User: The target is a DUF3768 domain-containing protein from Roseobacteraceae, possibly just one domain of it, and the binder is a nanobody. How does the starting design sit?

Target: MLHLQGIGRLARRLGHLEQDDRQMGPPGDLRQLPLRSLRGDTTLAWEIDKPFRTKRIRRLNDAFRHGEVMHGTVVITEGIQSLGDDCIAAILAKIAEFDDFSEANDPHGEHDFGAFSHAGAKIFWKIDYFDRDLKYHSPDAANPDVTQRVLSVMLASEY

Starting nanobody: QVQLQESGGGLVQAGGSLRLSCAASERLSSLFFMGWFRQAPGREREFLAQIIIVTDKTYYAESVKDRTTISRDNAKNTVYLEMNNLNADDTGIYFCAAYGLRRGSIGQLQPYWGQGTQVTVSS

Computed backbone of the complex, before any changes:
């Protein structure tokens, strides 16, 4: 059994770590390498590789949302739980079908965040990339062998 | 605690069909998702199909979508997988899986797995 209380604290920390991870990533995540030191060659390689890695990450996120939830972790907040089981199931189905991505709401093209309204409530969902132990950021979000995806579902008021 | 029991595996001729059953120890309405996975020797477990119990919405892996159907019978607490036009690459252990909700300050979808049933496709 996953540590549910730890997952909740981790979800809050993920918002903070996700911002840091986009600026200062682990060595295995080329998307997140810093741009400051000997960056000519590293930056160029990163820019060339980025579209292929982004497409791979997007495919993994889409597969996870659509039908591979059994290989990841899905957590929902108290606000979502309070809506009742029928509503929760409908929200999860809407997340699986979600395709309203744009440059404004999905600037990195990973399909890792979305928002929609359901029954008068505004719902946010996001996918975060952890190592297989759920302790740190994934060393390579494009590699499912070293990544555990976590889908978090919440009311916008809980974000 | 949900228990899942697969049945219907065995030896199948290439070009043939299979129909697997997964009987749940609880009413299906108490589960959110049920689905089928398979694992060939030396490979990772592969998603095949999922049904969202409340909405009856189905999802399929692209590689098998054209020859696969997931369905259910609420009276028998059973979900089925039908797959046609089998070939050797379909050989493996087929697992039924389900998700229920574990409530708490953070709710979590709790996965349950069956024991698996062997399917072997011969030429």
């Amino acid at each position: 059994m996953l540590h549910l209380q730890g997952i909740g604290r981790l979800a809050r920390r993920l918002g903070h770590l996700e911002q840091d991870d986009r600026q200062m990533g682990p060595p295995g995540d080329l998307r997140q390498l810093p741009l400051r030191s000997l960056r000519g060659d590293t930056t160029l390689a990163w820019e060339i590789d980025k579209p292929f890695r982004t497409k791979r990450i997007r495919r993994l996120n889409d597969a996870f949302r659509h039908g591979e939830v059994m290989h990841g972790t899905v957590v929902i907040t108290e606000g979502i739980q309070s809506l009742g089981d029928d509503c929760i199931a409908a929200i999860l189905a809407k997340i699986a079908e979600f395709d309203d991505f744009s440059e404004a709401n999905d600037p990195h093209g990973e399909h890792d965040f979305g928002a929609f309204s359901h029954a008068g409530a505004k719902i946010f969902w996001k996918i975060d990339y952890f190592d297989r132990d759920l302790k740190y950021h994934s060393p390579d979000a494009a590699n499912p062998d070293v990544t555990q995806r976590v889908l978090s579902v919440m009311l916008a008021s809980e974000y | 605690q949900v228990q899942l029991q697969e049945s219907g595996g065995g030896l199948v001729q290439a070009g043939g069909s299979l129909r697997l059953s997964c009987a749940a120890s609880e009413r299906l309405s108490s589960l959110f998702f049920m689905g089928w996975f398979r694992q060939a020797p030396g490979r990772e477990r592969e998603f095949l199909a999922q049904i969202i119990i409340v909405t009856d919405k189905t999802y399929y892996a692209e590689s098998v979508k054209d020859r696969t159907t997931i369905s259910r019978d609420n009276a028998k607490n059973t979900v089925y997988l039908e797959m046609n036009n089998l070939n050797a690459d379909d050989t493996g252990i087929y697992f039924c899986a389900a998700y229920g909700l574990r409530r708490g300050s953070i709710g979590q979808l709790q996965p349950y797995w069956g024991q698996g049933t062997q399917v072997t496709v011969s030429s």

Reply: The nanobody's CDR3 forms backbone hydrogen bonds with the target's strand residues Val74 and Ile76, and a salt bridge to its Asp85. CDR1 and CDR2 cover a helical face bearing Ile88, Ala89, Leu92 and Ala93, while framework phenylalanines meet the target's Gly67, Glu68 and Met70. Numbering is sequential along each chain, without an antibody scheme. All structures and binding effects here come from computation, not experiment.

User: Each candidate is compared with its parent, the best design so far. In CDR3, Gly107 forms a backbone hydrogen bond with the target's Ile76. What does Gly107 to Ala do?

Reply: It is predicted to diminish binding. Ala107 keeps the bond and touches the target's Gln81, but the binder's Leu101 loses the target's Ile76. The methyl may nudge the loop in this parent.

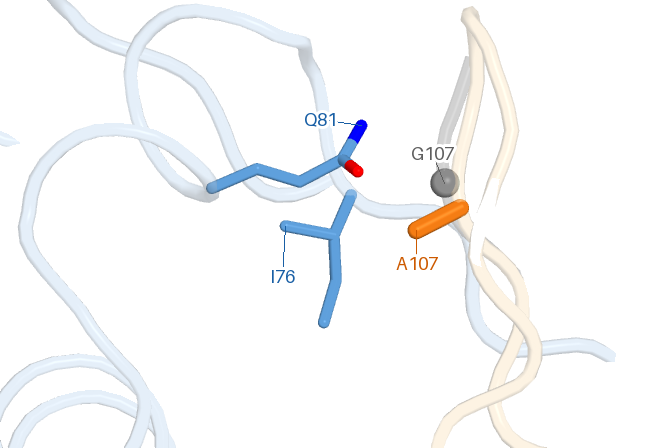
Gly107 to Ala near the target's Ile76 and Gln81, with the old side chain gray, the new one orange and target residues blue. Dashes in these pictures mark polar contacts in a single prediction; the text counts only contacts that most of the models share.

User: What about Phe32 to Tyr with Ser105 to Arg? Phe32, in CDR1, rests on the target's Asp85, Ile88 and Leu92; Ser105, in CDR3, grazes its Glu78 and Gln81.

Reply: This candidate ranks better and becomes the parent. Tyr32 lies on the target's Ala89 and Leu92, while Arg105 makes only glancing contact. A reseated ring or a positive charge near the target's Glu78 could help, but the two effects cannot be separated here.

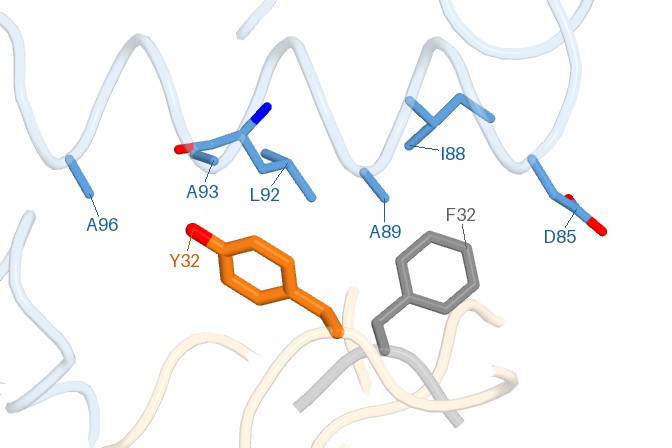
Phe32 to Tyr beside the target's Asp85, Ile88, Ala89 and Leu92.

User: And Leu101 to His with Leu109 to Met, both in CDR3? Leu101 touches the target's Ile76; Leu109 bonds to its Val74 backbone and contacts Val74 and Leu92.

Reply: The pair is less likely to bind, by the model. The pose shifts and His101 finds no lasting contact. Met109 keeps the backbone bond but leans on the target's Ile76 instead. Leucines may simply fit this hydrophobic patch better.

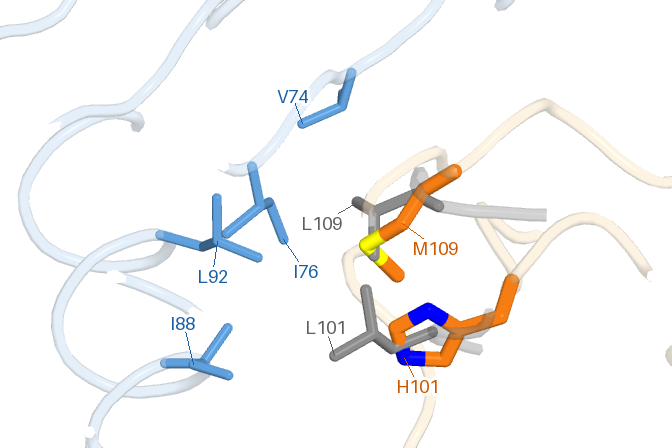
Leu101 to His and Leu109 to Met, with the target's Val74, Ile76, Ile88 and Leu92.

User: In CDR2, Gln50 hydrogen-bonds to the target's His66 backbone and touches its Gly67. How does Gln50 to Leu fare?

Reply: It is expected to be a far weaker binder. Leu50 holds no stable contact, the pose moves, and the binder's Tyr59 loses the target's His66. Leucine's side chain cannot hydrogen-bond, so an anchor is probably gone.

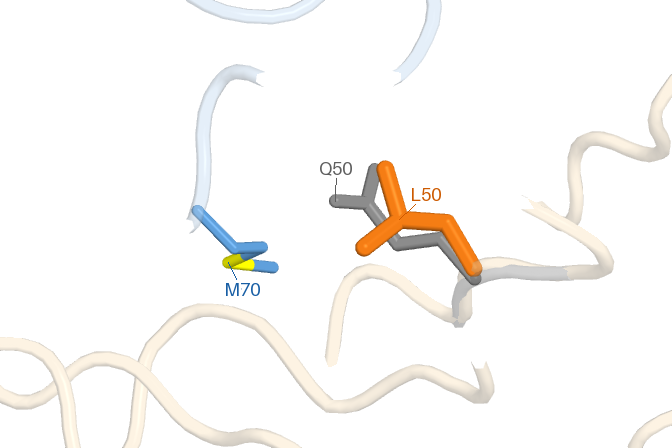
Gln50 to Leu with the target's Met70, the parent overlaid on the candidate's pose.

User: Val54, also in CDR2, only brushes the target's Ala89 and Ala93. What about Val54 to Leu?

Reply: That mutation is predicted to boost binding and is carried forward. Leu54 settles on the target's Ala89 and Ala90, and the binder's Ile106 gains contact with the target's Ile7. The longer side chain likely reaches a flat, nonpolar surface that valine barely meets.

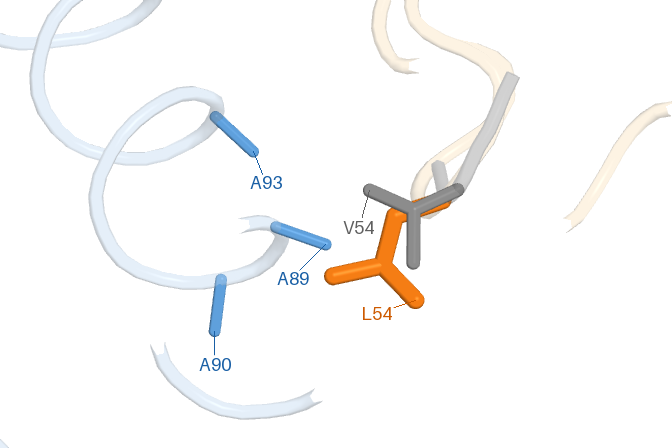
Val54 to Leu by the target's Ala89, Ala90 and Ala93.

User: Suppose Tyr59 to Val comes with Gly107 to Glu. Tyr59, in CDR2, lies against the target's His66, and Gly107 bonds to its Ile76 backbone.

Reply: The candidate ranks far worse. No reliable pose emerges, so there are no new contacts to interpret. Losing the ring or crowding the strand with a charged side chain could each contribute.

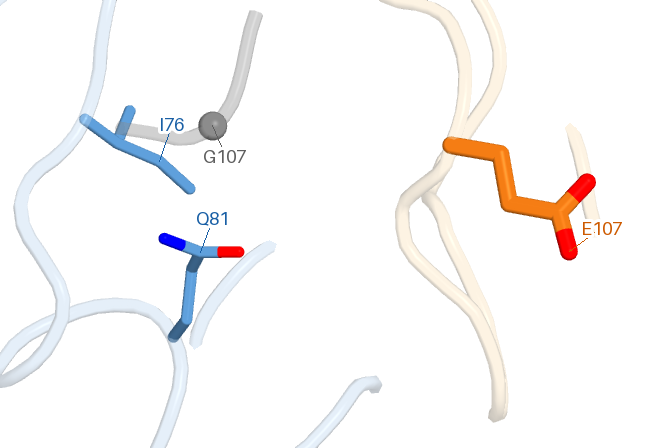
Gly107 to Glu near the target's Ile76 and Gln81, overlaid on the parent's pose.

User: What if Tyr59 to Asn alone replaces that ring on the target's His66?

Reply: A weaker binder is expected. Asn59 only skims the target's His66 and Glu68. The binder's Thr55 loses the target's Glu97, which forms a salt bridge with the binder's Lys57 instead. The broad ring probably supports this edge better than a short amide.

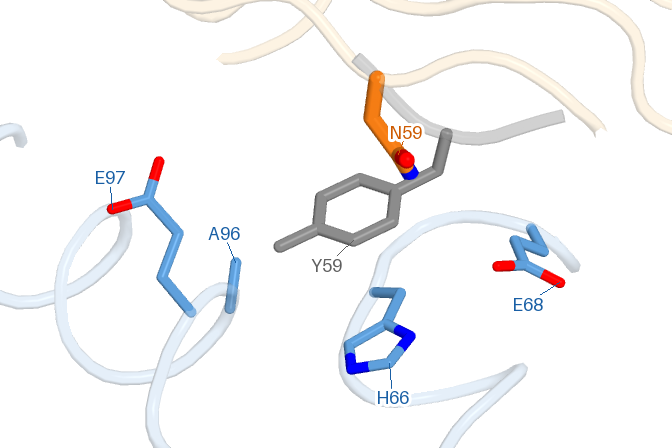
Tyr59 to Asn with the target's His66, Glu68, Ala96 and Glu97.

User: How does Gly107 to Ala do in the current parent, where the glycine still bonds to the target's Ile76?

Reply: It ranks about the same, and the parent stays. Again the bond survives, Ala107 meets the target's Gln81, and the binder's Leu101 loses the target's Ile76. The contacts do not explain why the earlier penalty disappears.

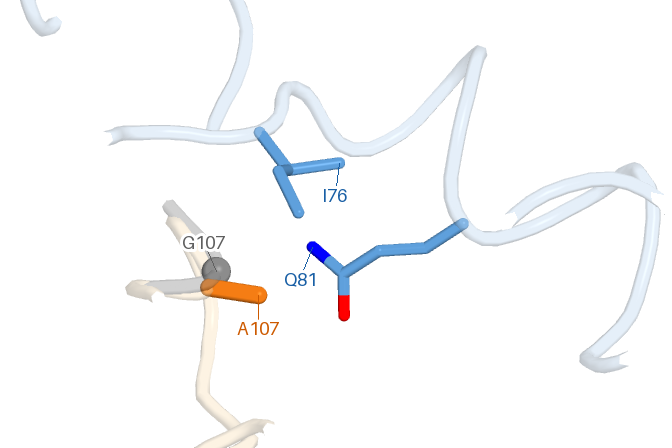
Gly107 to Ala beside the target's Ile76 and Gln81.

User: Ile106, in CDR3, contacts the target's Ile7 and Val75. What does Ile106 to Val change?

Reply: Predicted binding is essentially unchanged. Val106 keeps both partners, so isoleucine's extra carbon seems dispensable.

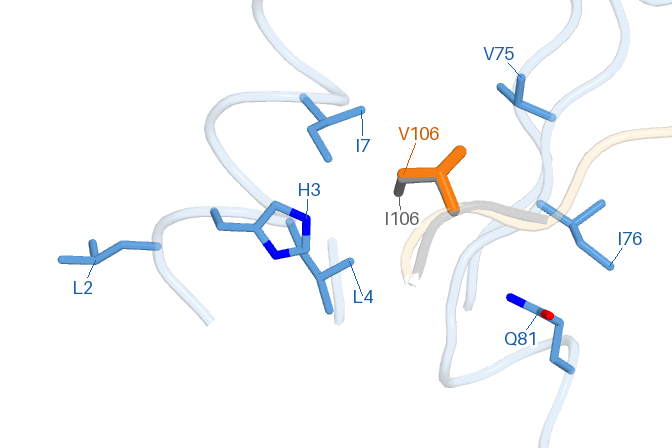
Ile106 to Val among the target's Leu4, Ile7, Val75 and Ile76.

User: And Ile106 to Val together with Gly107 to Ala, at those same contacts with the target's Ile7, Val75 and Ile76?

Reply: The combination ranks level with the parent. Val106 retains the target's Val75 but not Ile7, while Ala107 keeps its backbone bond and touches the target's Gln81. Preserved strand pairing may be why these small changes are tolerated.

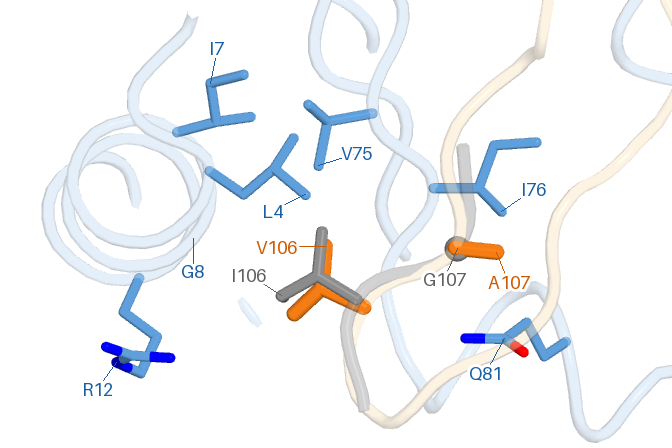
Ile106 to Val and Gly107 to Ala near the target's Ile7, Val75, Ile76 and Gln81.

User: What about Tyr32 to Phe with Ile106 to Val? Tyr32 now covers the target's Ile88, Ala89 and Leu92, and Ile106 its Ile7 and Val75.

Reply: This is about as likely to bind as the parent, by the model, and is not adopted. Both new residues keep those contacts. Since Val106 alone is neutral, the tyrosine hydroxyl appears to add little here.

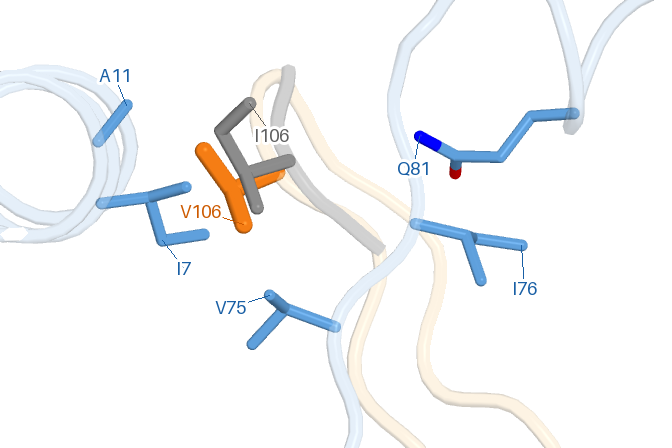
Ile106 to Val near the target's Ile7 and Val75, the parent overlaid on the candidate's pose.

User: How does Gly107 to Asn do at the backbone bond to the target's Ile76?

Reply: It is predicted to diminish binding sharply. Asn107 keeps the bond and presses on the target's Ile76, but the pose shifts, and the binder's Arg103 and Gly104 lose their hydrogen bonds to the target's Gln81. There seems to be room for a methyl at most, which would also fit the glutamate candidate.

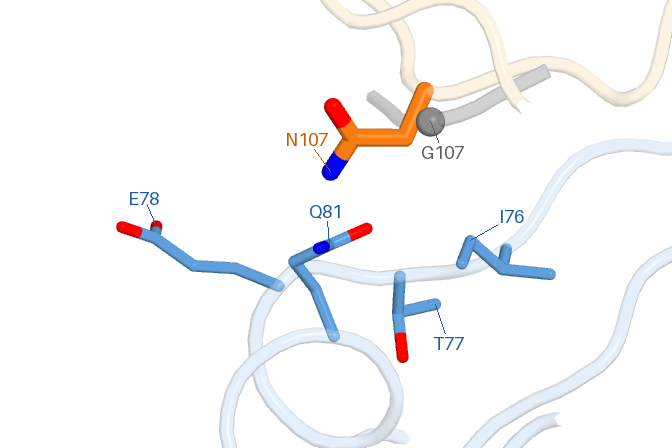
Gly107 to Asn with the target's Ile76, Thr77, Glu78 and Gln81.

User: Thr55, in CDR2, touches and hydrogen-bonds to the target's Glu97. What happens with Thr55 to Tyr?

Reply: The model makes it much less likely to bind. Tyr55 lies on the target's Ala90 and Ala93 instead, and the binder's Gln50 loses its bond to the target's His66. The binder's Lys57 gains a salt bridge with Glu97, but that apparently cannot offset a bulky ring disturbing CDR2.

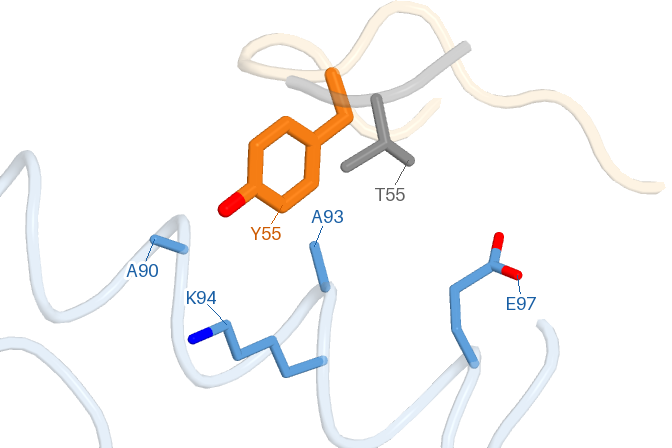
Thr55 to Tyr by the target's Ala90, Ala93, Lys94 and Glu97.

User: Consider Ile52 to Asn with Arg103 to Lys. Ile52, in CDR2, sits on the target's Ala93, Ala96 and Glu97. Arg103, in CDR3, bonds to its Gln81 backbone and forms the Asp85 salt bridge.

Reply: Together they rank far worse. Asn52 trades its packing for a hydrogen bond to the target's Ala89 backbone, and the binder's Thr55 loses the target's Glu97. Lys103 keeps only the salt bridge. Lost nonpolar cover and lost hydrogen bonds could both matter.

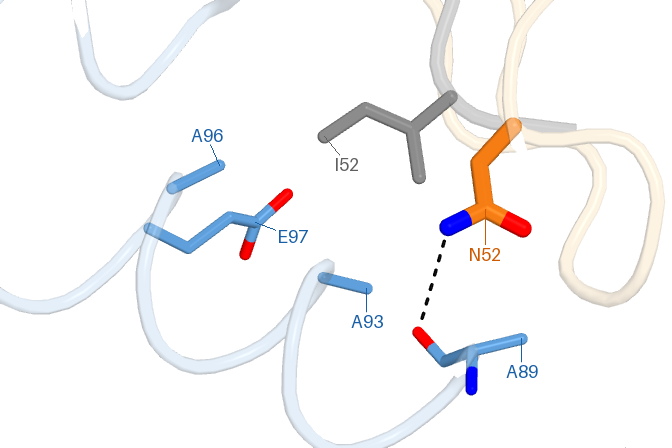
Ile52 to Asn with the target's Ala89, Ala93, Ala96 and Glu97.

User: What does Tyr32 to Trp do on the target's Ile88, Ala89 and Leu92?

Reply: The expected result is a much weaker binder. Trp32 touches the same residues, but the binder's Arg103 loses the target's Gln81, and its Ile106 loses the target's Ile7. The larger ring may displace CDR3, though the contacts only partly explain so large a drop.

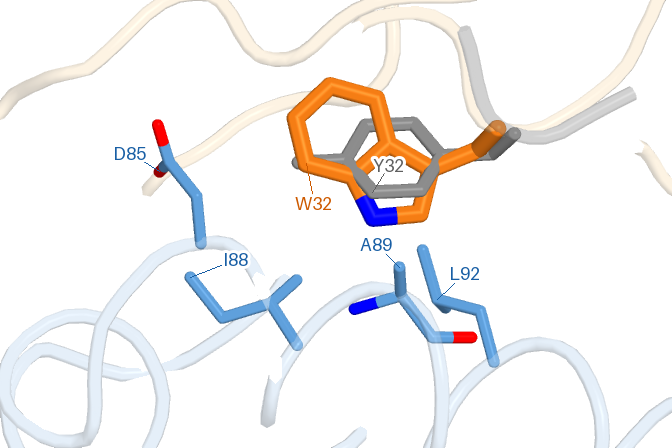
Tyr32 to Trp beside the target's Asp85, Ile88, Ala89 and Leu92.

User: And Ile52 to Tyr with Gly104 to Asp? Ile52 contacts the target's Ala93, Ala96 and Glu97, and the backbone of Gly104, in CDR3, bonds to its Gln81.

Reply: They are predicted to diminish binding greatly. Tyr52 covers the target's Leu92, Ala93 and Ala96, while the binder's Phe33 loses Leu92 and Ala96, perhaps crowded out. Asp104 gives up the Gln81 bond and merely grazes the target's His3. Either mutation could be responsible.

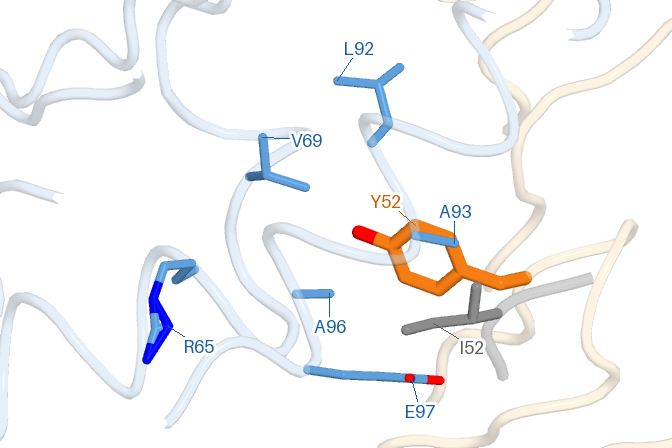
Ile52 to Tyr among the target's Leu92, Ala93, Ala96 and Glu97.

User: What about Ile52 to Glu, on that same helix patch, with Arg105 to His? Arg105 now rests against the target's Glu78.

Reply: This candidate is far less likely to bind, by the model. His105 hydrogen-bonds to the target's Glu78. Glu52 keeps the target's Ala93 but brings negative charge close to its Glu97, which the binder's Thr55 no longer touches. Repulsion is plausible, though neither mutation is tested alone.

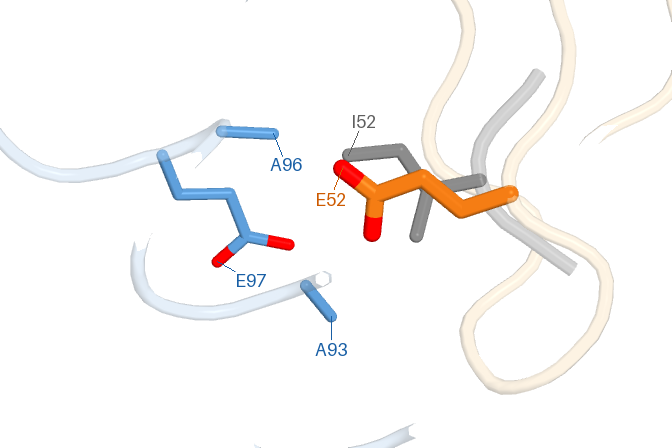
Ile52 to Glu near the target's Ala93, Ala96 and Glu97.

User: Which design comes out best, and what does this target want?

Reply: The best carries Phe32 to Tyr, Val54 to Leu and Ser105 to Arg. It ranks far better than the start and has a confidently predicted interface.

Final nanobody: QVQLQESGGGLVQAGGSLRLSCAASERLSSLYFMGWFRQAPGREREFLAQIIILTDKTYYAESVKDRTTISRDNAKNTVYLEMNNLNADDTGIYFCAAYGLRRGRIGQLQPYWGQGTQVTVSS

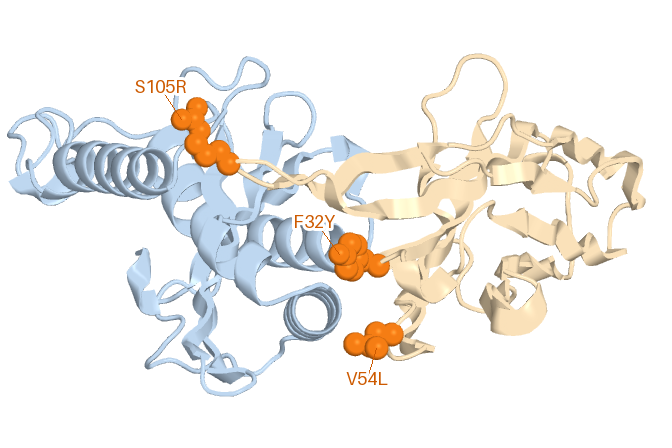
The whole final complex, with the target pale blue, the binder pale orange and side chains that differ from the start as orange spheres.

On the target's helix from Ile88 to Ala96, the predictions favor moderately sized hydrophobic binder residues: Phe or Tyr at 32, Leu at 54 and probably Ile at 52. Leu54 is the only gain traced to a single mutation. At the edges, they favor the binder's Gln50 and Tyr59 against the target's His66, and Thr55 against its Glu97.

Along the target's strand, they favor intact backbone pairing from binder positions 107 and 109, with Gly safest at 107 and Ile or Val at 106. The binder's Leu101, Arg103, Gly104, Arg105 and Leu109 look worth keeping, though they change only in paired mutations.

The predictions disfavor Trp at binder position 32, Leu at 50, Asn at 59, a bulky ring at 55, side chains larger than alanine at 107 and, less certainly, negative charge beside the target's Glu97.